User: The target is a DUF559 domain-containing protein from Sinomonas.
Target sequence: MVLAAMDGRAANAFESGLRAACLEAGVVMEPQVKIGTEGGEYRVDLAKLKLLVAEADSFEWHGGRETLHRDCTRYNELVREGCTVLRFSWEHVMFERAWIGEVVSAVDRRLKLHKSEYKAGETVPSAA
Starting binder, a 64-residue minibinder: MTREELRKEFKEFMEYLIKFAKENPDFNLDFIDEGKLNEEDLDELFEEIFEEAWDYFEKRLKRQ

The two are predicted to dock like this:
């Protein structure tokens, strides 16, 4: 939250790196997607079909339990809504992009096999 | 990891993104204004974004 209120250029760079890693692995993700849940609307870094969510985690630990509480609420609401949520650190994005691709493509494949709405909705994804 | 080591790794990361965007025309870099991919502008942008990244890591280290 606090980082999103600042310039945010570093966060945007890491989000772009995550999106590039996904695309290299053949998974086209849409940036800055709003997903409605029973607990409210949440903006996520990247999503495919509003069902596969991937984020470059830039949250700071300031020792505040309120931040942790909010993060848990958001994560659980997205999962309850039916999203699969993957979280990657900035270190993952800088140093381990091939691994990111392996994880994202494996999860994408599993969703295609086991989640009919994901399989049925796989059409022309947004590349940008 | 030292500040200078992170700067080097971050520069390599940024160069990867620029190369990726050039090779994939539909892939936009959300942190770069269109038309600002010349080397001088990119050097300034690298330093600004690196300062944000280092400030973030330094704050996490100070919590220890």
């Amino acid at each position: 939250m606090v980082l999103a209120a600042m310039d945010g250029r570093a966060a945007n760079a890491f989000e772009s790196g995550l999106r590039a890693a996904c695309l290299e692995a053949g998974v086209v993700m849409e940036p800055q997607v709003k997903i409605g849940t029973e607990g409210g609307e949440y903006r996520v870094d990247l999503a495919k079909l509003k069902l596969l969510v991937a984020e470059a985690d830039s949250f700071e630990w300031h020792g505040g339990r309120e931040t942790l509480h909010r993060d848990c609420t958001r994560y659980n609401e997205l999962v309850r809504e039916g999203c699969t949520v993957l979280r990657f650190s900035w270190e993952h994005v800088m140093f381990e992009r091939a691994w990111i691709g392996e994880v994202v493509s494996a999860v994408d494949r599993r969703l295609k096999l086991h989640k009919s709405e994901y399989k049925a909705g796989e059409t022309v994804p947004s590349a940008a | 990891m030292t500040r200078e080591e992170l700067r080097k790794e971050f520069k390599e990361f940024m160069e990867y993104l620029i190369k990726f965007a050039k090779e994939n025309p539909d892939f936009n870099l959300d942190f770069i204004d269109e038309g600002k991919l010349n080397e001088e502008d990119l050097d300034e942008l690298f330093e600004e974004i690196f300062e944000e990244a280092w400030d973030y890591f330094e704050k996490r280290l100070k919590r220890q």
Structures and binding outcomes here are all computed; none has been measured. The first variant carries two replacements, p.Phe20Leu in helix 1 and p.Tyr56Gln in helix 3. How does it compare with the starting design as the baseline?

Model: With p.Phe20Leu and p.Tyr56Gln together, it scores below the baseline, which stays as it was. Phe20 lay against the target's Ala20, Leu23 and Glu24, and Leu20 keeps only Ala20. Tyr56 touched the target's Ser58, Glu60 and Trp90, and its side chain hydrogen-bonded to the backbone of Ser58; Gln56 meets only Phe59. Both positions lose an aromatic ring and some contact, which probably hurts, but the pair can't be separated here.

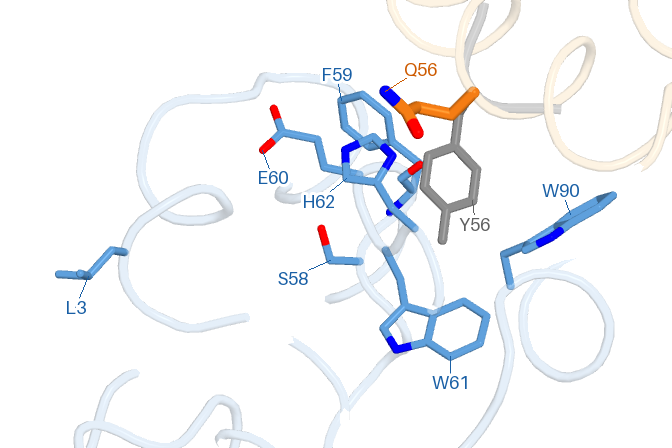
Close-up of p.Tyr56Gln, old side chain gray and new one orange, with target residues including Ser58, Phe59, Glu60 and Trp90 in blue. Here and below, any dashes link polar atoms that lie close in one sampled model; the text follows the consensus of the predictions, so the two can differ.

User: Next come p.Leu17Val in helix 1, p.Asp26Tyr in the loop after it and p.Ala53Met in helix 3. What happens?

Model: The variant with p.Leu17Val, p.Asp26Tyr and p.Ala53Met scores below the baseline, so none is kept. Yet the new side chains gain contacts. Val17 reaches the target's Ser16, and Met53 meets Phe14, Phe59 and Trp90, where Ala53 had only slight contact. Tyr26 forms a backbone hydrogen bond to the target's Arg19, but the one from the binder's Asn28 disappears. Leu6 also loses the target's Met94, and Tyr16 loses Glu24. The contacts don't settle why the sum is worse.

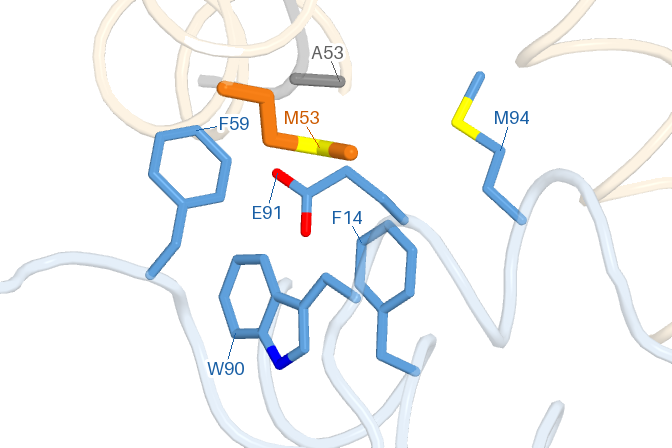
Close-up of p.Ala53Met, with the target's Phe14, Phe59, Trp90, Glu91 and Met94.

User: What about a single replacement near the end of helix 3, p.Lys59Val?

Model: p.Lys59Val scores above the baseline and is carried forward. Neither Lys59 nor Val59 has a lasting contact with the target, so any benefit is indirect. Elsewhere, Leu6 now reaches the target's Trp90, while Met14 and Leu17 reach Ala13. Against that, Glu52 lets go of the target's Ala10 and Tyr56 of Ser58. The contacts offer no clear reason for the gain.

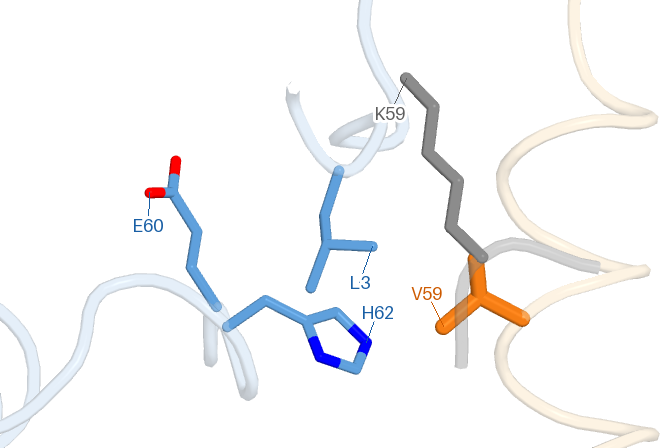
Close-up of p.Lys59Val, with the target's Leu3, Glu60 and His62.

User: On that new baseline, try p.Phe13Trp in the middle of helix 1, p.Phe27Val in the following loop and p.Asp55Glu in helix 3.

Model: The combination of p.Phe13Trp, p.Phe27Val and p.Asp55Glu scores far below the baseline, which is unchanged. Phe13 sat among the target's Ala13, Phe14, Gly17, Val93 and Met94. Trp13 keeps all but Gly17, and its side chain adds a hydrogen bond to the backbone of Val93. Phe27 covered the target's Ser16, Arg19 and Ala20, whereas Val27 is merely near Leu23. Residue 55 has no lasting contact either way. Valine's smaller size probably explains the lost cover at 27, but the drop can't be pinned on one replacement.

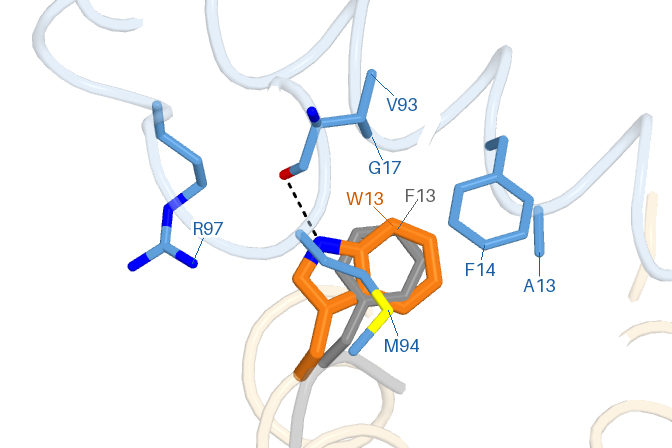
Close-up of p.Phe13Trp, with the target's Ala13, Phe14, Gly17, Val93, Met94 and Arg97.

User: How does p.Leu6Ile, early in helix 1, fare alongside p.Phe57Asp in helix 3?

Model: Together, p.Leu6Ile and p.Phe57Asp score below the baseline, and neither is adopted. Leu6 touched the target's Trp90; Ile6 has only a marginal contact with Met94. Phe57 lay against the target's Phe14 and Trp90, and Asp57 touches nothing there. The whole binder also settles differently, with Phe10 losing the target's Phe14. A charged side chain is likely a poor match for those two aromatic residues, though the share due to each replacement is unknown.

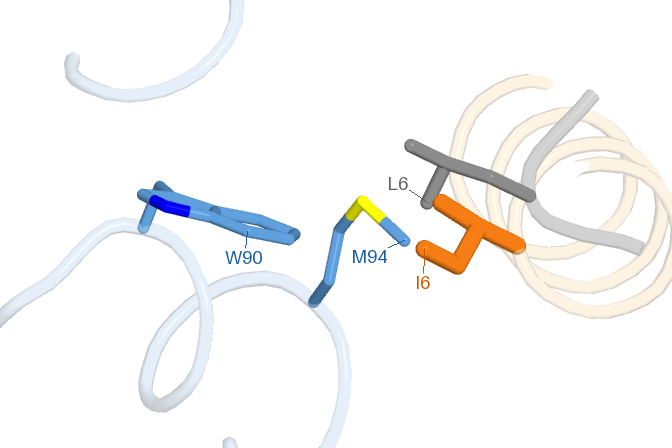
Close-up of p.Leu6Ile, with the target's Trp90 and Met94.

User: Now two glutamates: p.Lys36Glu in helix 2 and p.Tyr56Glu in helix 3. Better or worse?

Model: p.Lys36Glu with p.Tyr56Glu scores above the baseline, and both become part of it. Lys36 had no lasting contact, while Glu36 forms a salt bridge with the target's Arg9. Tyr56 had been near the target's Ala5, Asp57 and Trp90. Glu56 instead uses its side chain to hydrogen-bond to the backbone of Gly8, Arg9 and Ala10. Tyr16 loses the target's Ala20 and Glu24 in exchange. Negative charge beside Arg9 is a plausible reason for the gain, but the two replacements came together.

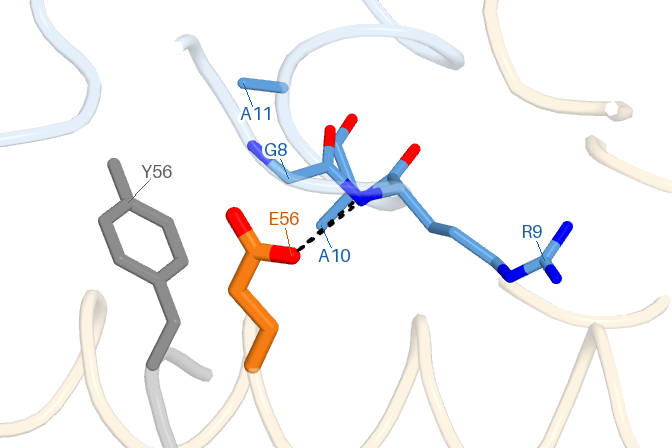
Close-up of p.Tyr56Glu, with the target's Gly8, Arg9, Ala10 and Ala11.

User: Does the new residue 56 tolerate p.Glu56Asn, combined with p.Asp26Leu in the loop?

Model: With p.Glu56Asn and p.Asp26Leu, the variant scores about level with the baseline, which is retained. Asn56 keeps a side-chain hydrogen bond to the backbone of the target's Ala10 but gives up Gly8 and Arg9. Residue 26 has no lasting contact before or after. Asparagine is shorter and uncharged, which may explain the thinner contact, yet the prediction shows no clear cost for the pair.

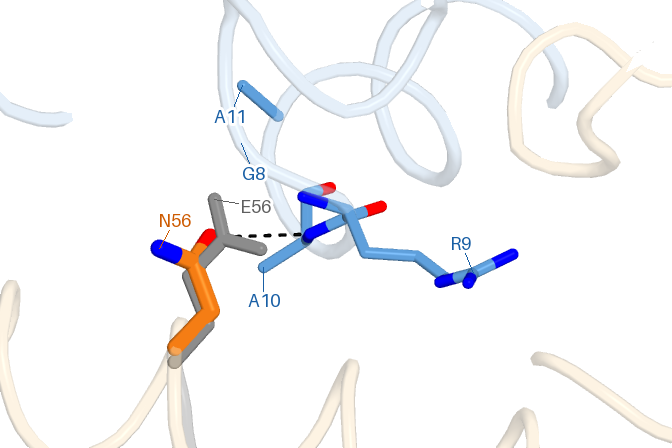
Close-up of p.Glu56Asn, with the target's Gly8, Arg9, Ala10 and Ala11.

User: Consider the two ends of the binder: p.Met1Ile at the start, p.Leu6Trp in helix 1 and p.Arg63Asn near the finish.

Model: The variant with p.Met1Ile, p.Leu6Trp and p.Arg63Asn scores below the baseline, so the old residues stay. Met1 touched the target's Phe95, and Ile1 does not. Leu6 rested on the target's Trp90, while Trp6 turns up against Met94. Arg63 had been in contact with the target's His62; Asn63 meets Trp61 instead. The binder's placement changes too, and Asp30 loses its backbone hydrogen bonds to the target's Asn12 and Ser16. The larger Trp6 may not fit where Leu6 did, but three replacements share this result.

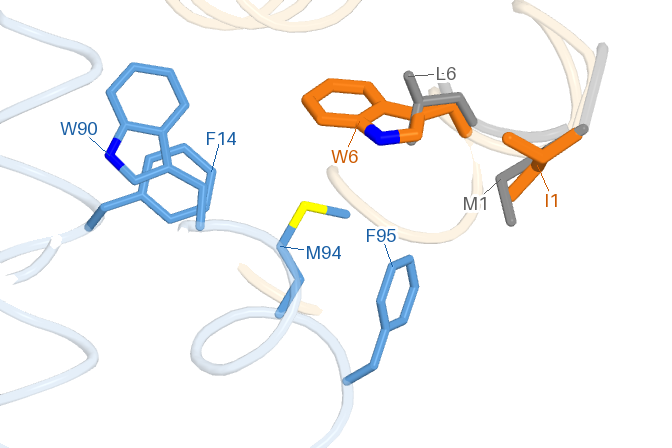
Close-up of p.Leu6Trp and p.Met1Ile, with the target's Phe14, Trp90, Met94 and Phe95.

User: What does p.Phe20Leu do on its own, at the far end of helix 1?

Model: Alone, p.Phe20Leu scores far below the baseline, which remains in place. Phe20 touches the target's Ala20, Leu23 and Glu24; Leu20 holds on to Ala20 only. Nearby, Tyr16 regains Ala20 and Glu24, but Leu17 loses the target's Ala13 and Phe27 loses Ser16. With a single replacement, the drop belongs to it, and the likely reason is that leucine is too small to cover what the phenylalanine ring covers.

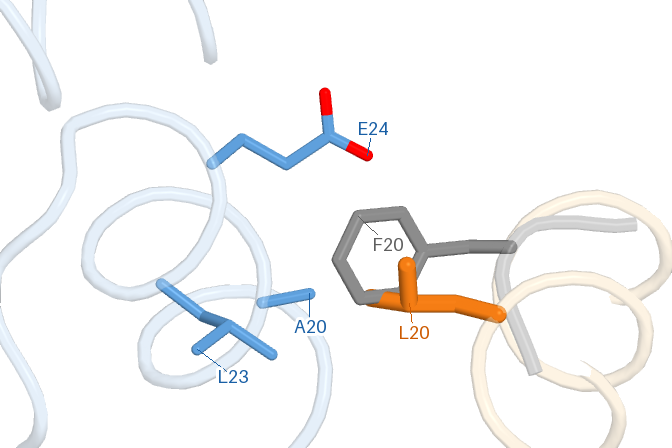
Close-up of p.Phe20Leu, with the target's Ala20, Leu23 and Glu24.

User: And p.Phe31Lys in the loop, with p.Glu56Asp and p.Lys62Tyr in helix 3?

Model: p.Phe31Lys, p.Glu56Asp and p.Lys62Tyr together score far below the baseline, and all three are dropped. Phe31 lay against the target's Arg9, Asn12 and Ala13 and made a backbone hydrogen bond to Arg9. Lys31 is left with slight contact at Ala4 and Asn12. Asp56 loses every hydrogen bond Glu56 made, and residue 62 has no lasting contact in either form. The binder also sits differently. Placing positive Lys31 near positive Arg9 is probably unfavorable, but the effects can't be divided.

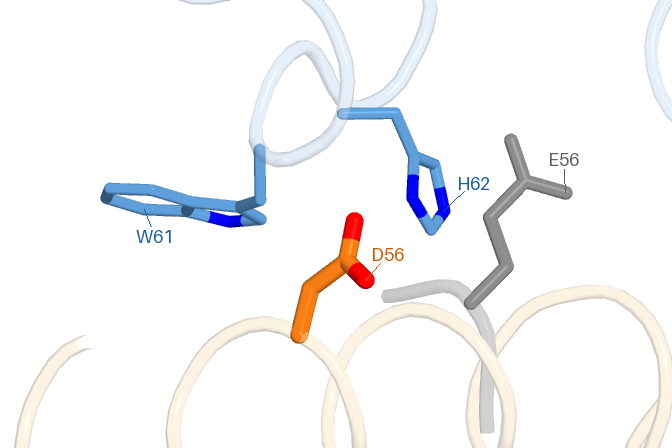
Close-up of p.Glu56Asp, with the target's Trp61 and His62.

User: Next are two loop replacements, p.Asn28Glu and p.Asp30Ser, plus p.Arg60Trp in helix 3.

Model: The variant carrying p.Asn28Glu, p.Asp30Ser and p.Arg60Trp scores above the baseline and replaces it. Glu28 keeps the backbone hydrogen bond to the target's Arg19. Asp30 had a salt bridge with Arg19 but also sat close to the like-charged Glu15. Ser30 gives up the salt bridge, keeps the backbone hydrogen bonds to Asn12 and Ser16, and adds side-chain ones to Glu15 and the backbone of Asn12. Arg60 touched the target's Phe59 and Glu60; Trp60 meets Ser58 and Trp90. Relief of the repulsion at Glu15 may help, as may the new aromatic contact, but neither is isolated.

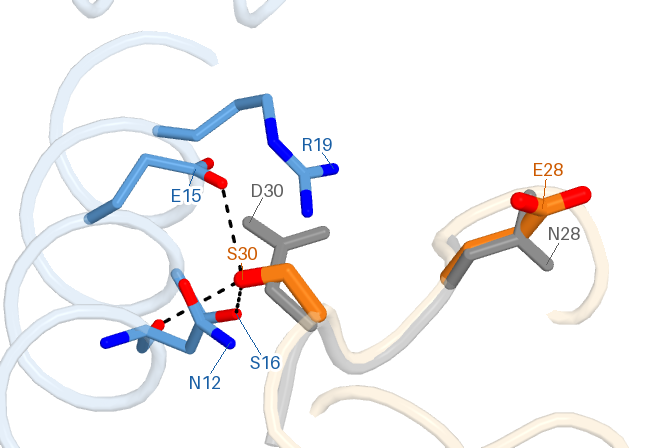
Close-up of p.Asp30Ser and p.Asn28Glu, with the target's Asn12, Glu15, Ser16 and Arg19.

User: From there, what do p.Leu6Phe and p.Phe13Leu in helix 1 do with p.Phe57Tyr in helix 3?

Model: p.Leu6Phe, p.Phe13Leu and p.Phe57Tyr score below the baseline as a set, so it stands. Phe6 trades the target's Trp90 for Phe59 and Met94. Leu13 loses Ala13 and Gly17 while picking up Arg97. Tyr57 keeps Trp90 and gains Phe59, but no longer meets Phe14 or Met94. Leucine's smaller side chain probably leaves part of the site around Phe13 uncovered, though this set doesn't show how much that matters.

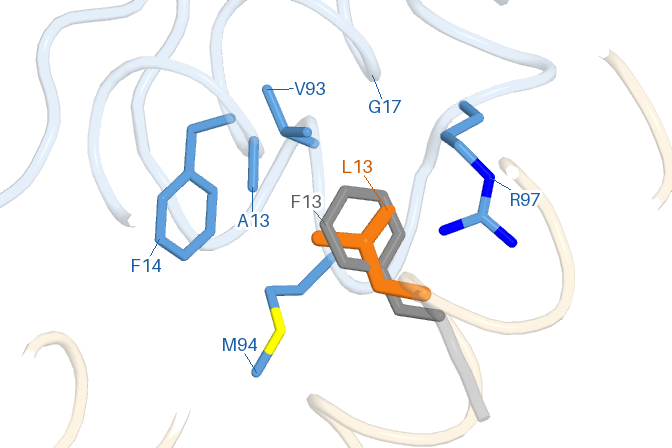
Close-up of p.Phe13Leu, with the target's Ala13, Phe14, Gly17, Val93, Met94 and Arg97.

User: Suppose p.Phe20Leu returns, joined by p.Ser30Asp and p.Phe57Tyr.

Model: That trio, p.Phe20Leu, p.Ser30Asp and p.Phe57Tyr, scores far below the baseline and is not carried forward. Leu20 again keeps only the target's Ala20. Asp30 recovers the salt bridge with Arg19 but loses the hydrogen bonds to Asn12, Glu15 and Ser16. Tyr57 swaps Phe14 and Met94 for Phe59, and the binder moves on the target. The loss at residue 20 fits the large drop seen when p.Phe20Leu was alone; what the other two add is unclear.

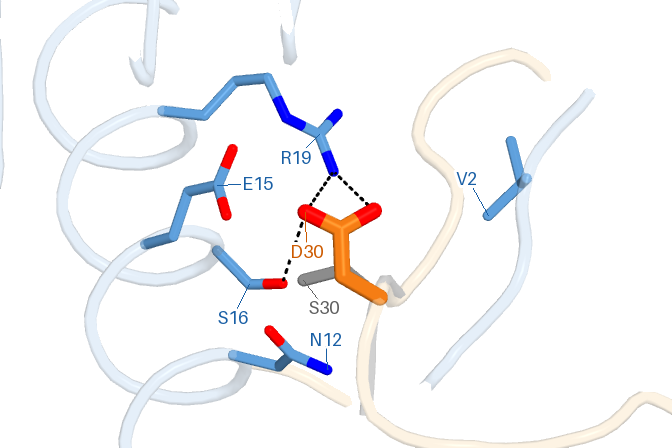
Close-up of p.Ser30Asp, with the target's Val2, Asn12, Glu15, Ser16 and Arg19.

User: How about p.Glu9Ala in helix 1 with p.Phe57Tyr?

Model: p.Glu9Ala plus p.Phe57Tyr scores far below the baseline, which doesn't change. Ala9 still touches the target's Phe95, as Glu9 did. Tyr57 retains Trp90 but loses Phe14 and Met94. The binder is repositioned as well, and Met1 no longer reaches Phe95. Tyrosine's polar hydroxyl may suit this greasy patch poorly, but two replacements are in play.

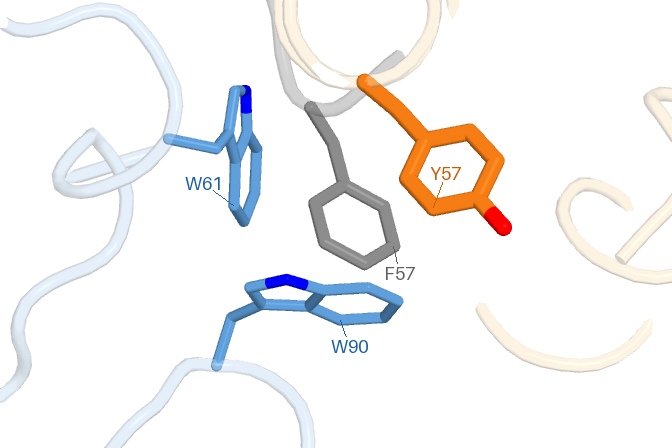
Close-up of p.Phe57Tyr in the variant that also carries p.Glu9Ala, with the target's Trp61 and Trp90.

User: Then take p.Phe57Tyr by itself.

Model: On its own, p.Phe57Tyr scores below the baseline, so Phe57 stays. Tyr57 touches the target's Phe59 and Trp90, whereas Phe57 touches Phe14, Trp90 and Met94. Leu6 also leaves Trp90 for Phe59, and Met1 loses Phe95, while Leu45 and Ile49 gain contact with the target's Arg9 and Ala10 respectively. The ring is still there, so the added hydroxyl is the likely problem beside mostly nonpolar neighbors.

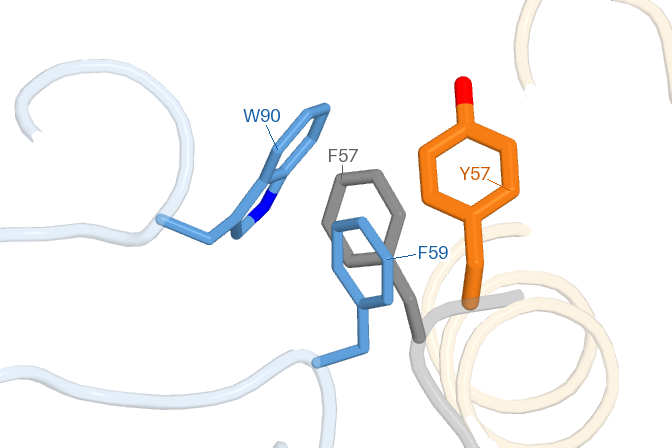
Close-up of p.Phe57Tyr as a single replacement, with the target's Phe59 and Trp90.

User: What if helix 1 takes p.Glu9Gly, helix 2 p.Glu36Lys and helix 3 p.Ile49Val?

Model: With p.Glu9Gly, p.Glu36Lys and p.Ile49Val, the variant scores below the baseline, and all three are set aside. Gly9 has only slight contact with the target's Met94 and Phe95. Lys36 loses the salt bridge that Glu36 makes with Arg9, as expected when the charge is reversed. Val49 still touches Arg9. The lost salt bridge is a plausible contributor, not a proven one.

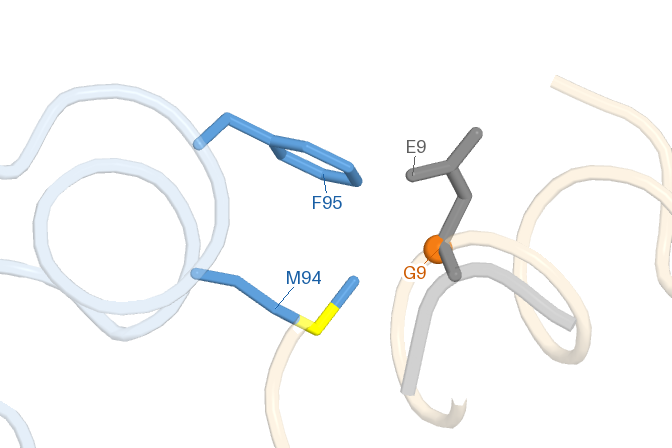
Close-up of p.Glu9Gly, with the target's Met94 and Phe95.

User: And three in helix 3: p.Ile49Lys, p.Glu56Asp and p.Phe57Val?

Model: Together, p.Ile49Lys, p.Glu56Asp and p.Phe57Val score below the baseline, which holds. Lys49 loses the target's Arg9, which carries the same charge. Asp56 keeps its side-chain hydrogen bonds to the backbone of Arg9 and Ala10. Val57 meets only Phe59, giving up Phe14, Trp90 and Met94, and Phe31 loses its contacts with Arg9. The smaller, non-aromatic Val57 probably covers too little, but its effect isn't separated from the others.

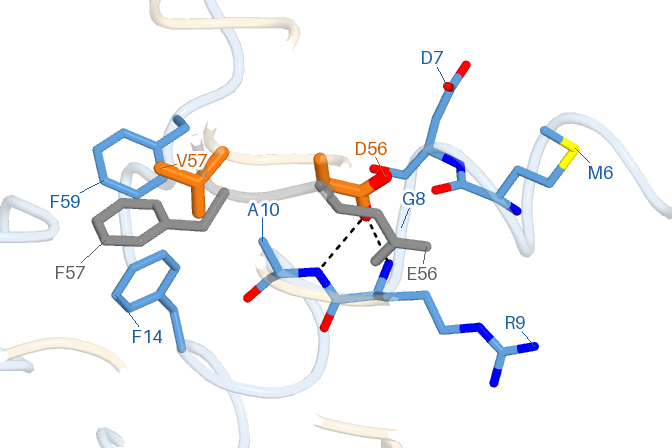
Close-up of p.Glu56Asp and p.Phe57Val, with target residues including Gly8, Arg9, Ala10, Phe14 and Phe59.

User: Does p.Glu9Ala matter when nothing else changes?

Model: p.Glu9Ala scores about level with the baseline, so there is no reason to replace it. Ala9 touches the target's Phe95 just as Glu9 does. The charge at this position seems to contribute little, which fits a neighbor that is aromatic and uncharged.

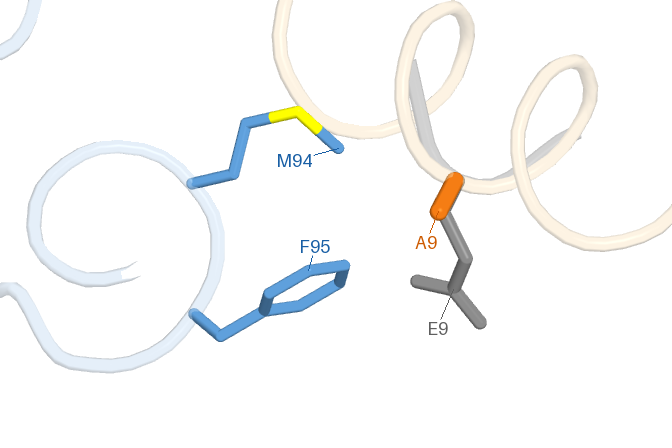
Close-up of p.Glu9Ala, with the target's Met94 and Phe95.

User: Finally, p.Phe13Leu with p.Arg63Asn at the end of helix 3?

Model: p.Phe13Leu with p.Arg63Asn scores below the baseline, leaving it intact. Leu13 loses the target's Ala13 and Gly17 and gains Arg97, and Leu17 also lets go of Ala13. Residue 63 has no lasting contact before or after, so the smaller side chain at 13 is the likelier cause, though not strictly isolated.

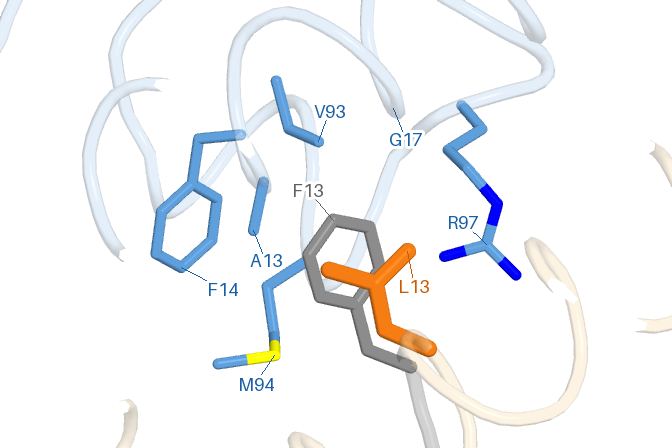
Close-up of p.Phe13Leu in the variant that also carries p.Arg63Asn, with the target's Ala13, Phe14, Gly17, Val93, Met94 and Arg97.

User: Which design ends up best?

Model: It is the variant that brought in p.Asn28Glu, p.Asp30Ser and p.Arg60Trp, on top of p.Lys59Val, p.Lys36Glu and p.Tyr56Glu. It scores far above the starting design, and its interface is predicted with confidence.
Final binder: MTREELRKEFKEFMEYLIKFAKENPDFELSFIDEGELNEEDLDELFEEIFEEAWDEFEVWLKRQ

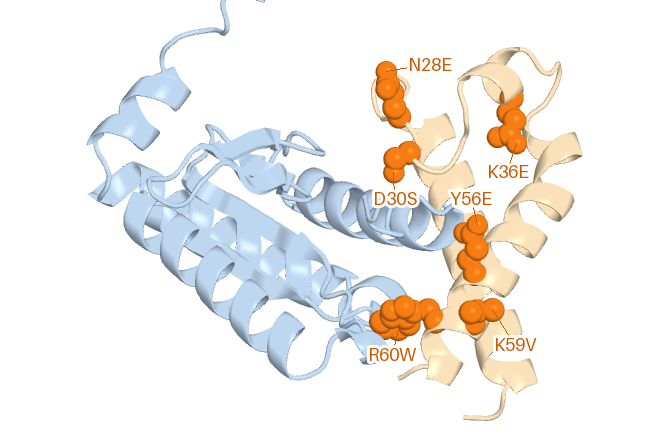
The whole final complex, target in pale blue and binder in pale orange, with the side chains that differ from the start as orange spheres.

User: So what does this target want from a binder?

Model: The predictions favor large nonpolar side chains along one face of helix 1, continued by helix 3. The clearest case is Phe20 against the target's Ala20, Leu23 and Glu24, where leucine alone costs a lot. Phe57 comes next, beside Phe14, Trp90 and Met94: tyrosine alone is worse, and aspartate and valine appear only in losing combinations. Phe13 looks similar, since neither leucine nor tryptophan appears in a variant that holds its score. Leu6 also seems well matched to Trp90, with isoleucine, tryptophan and phenylalanine all in losing sets.

Around the target's Arg9, the predictions favor acids. Glu36 forms a salt bridge there, as do Asp33 and Glu52 in the final design, while Glu56 hydrogen-bonds to the nearby backbone. Asparagine at 56 is tolerated in a pair, and aspartate appears only in losing sets. Lysine at 31, 36 or 49 is best avoided, though each was tried only in company.

In the loop, Phe27 and Phe31 supply nonpolar cover, and a small polar serine at 30 appears to suit Asn12, Glu15 and Ser16 better than aspartate, again without an isolated test. Trp60 against Ser58 and Trp90 belongs to a winning set. Position 9 is forgiving, at least toward alanine.

Two cautions remain. Extra contacts don't guarantee a better score, as p.Ala53Met and its partners show, and p.Lys59Val helps without touching the target in any lasting way.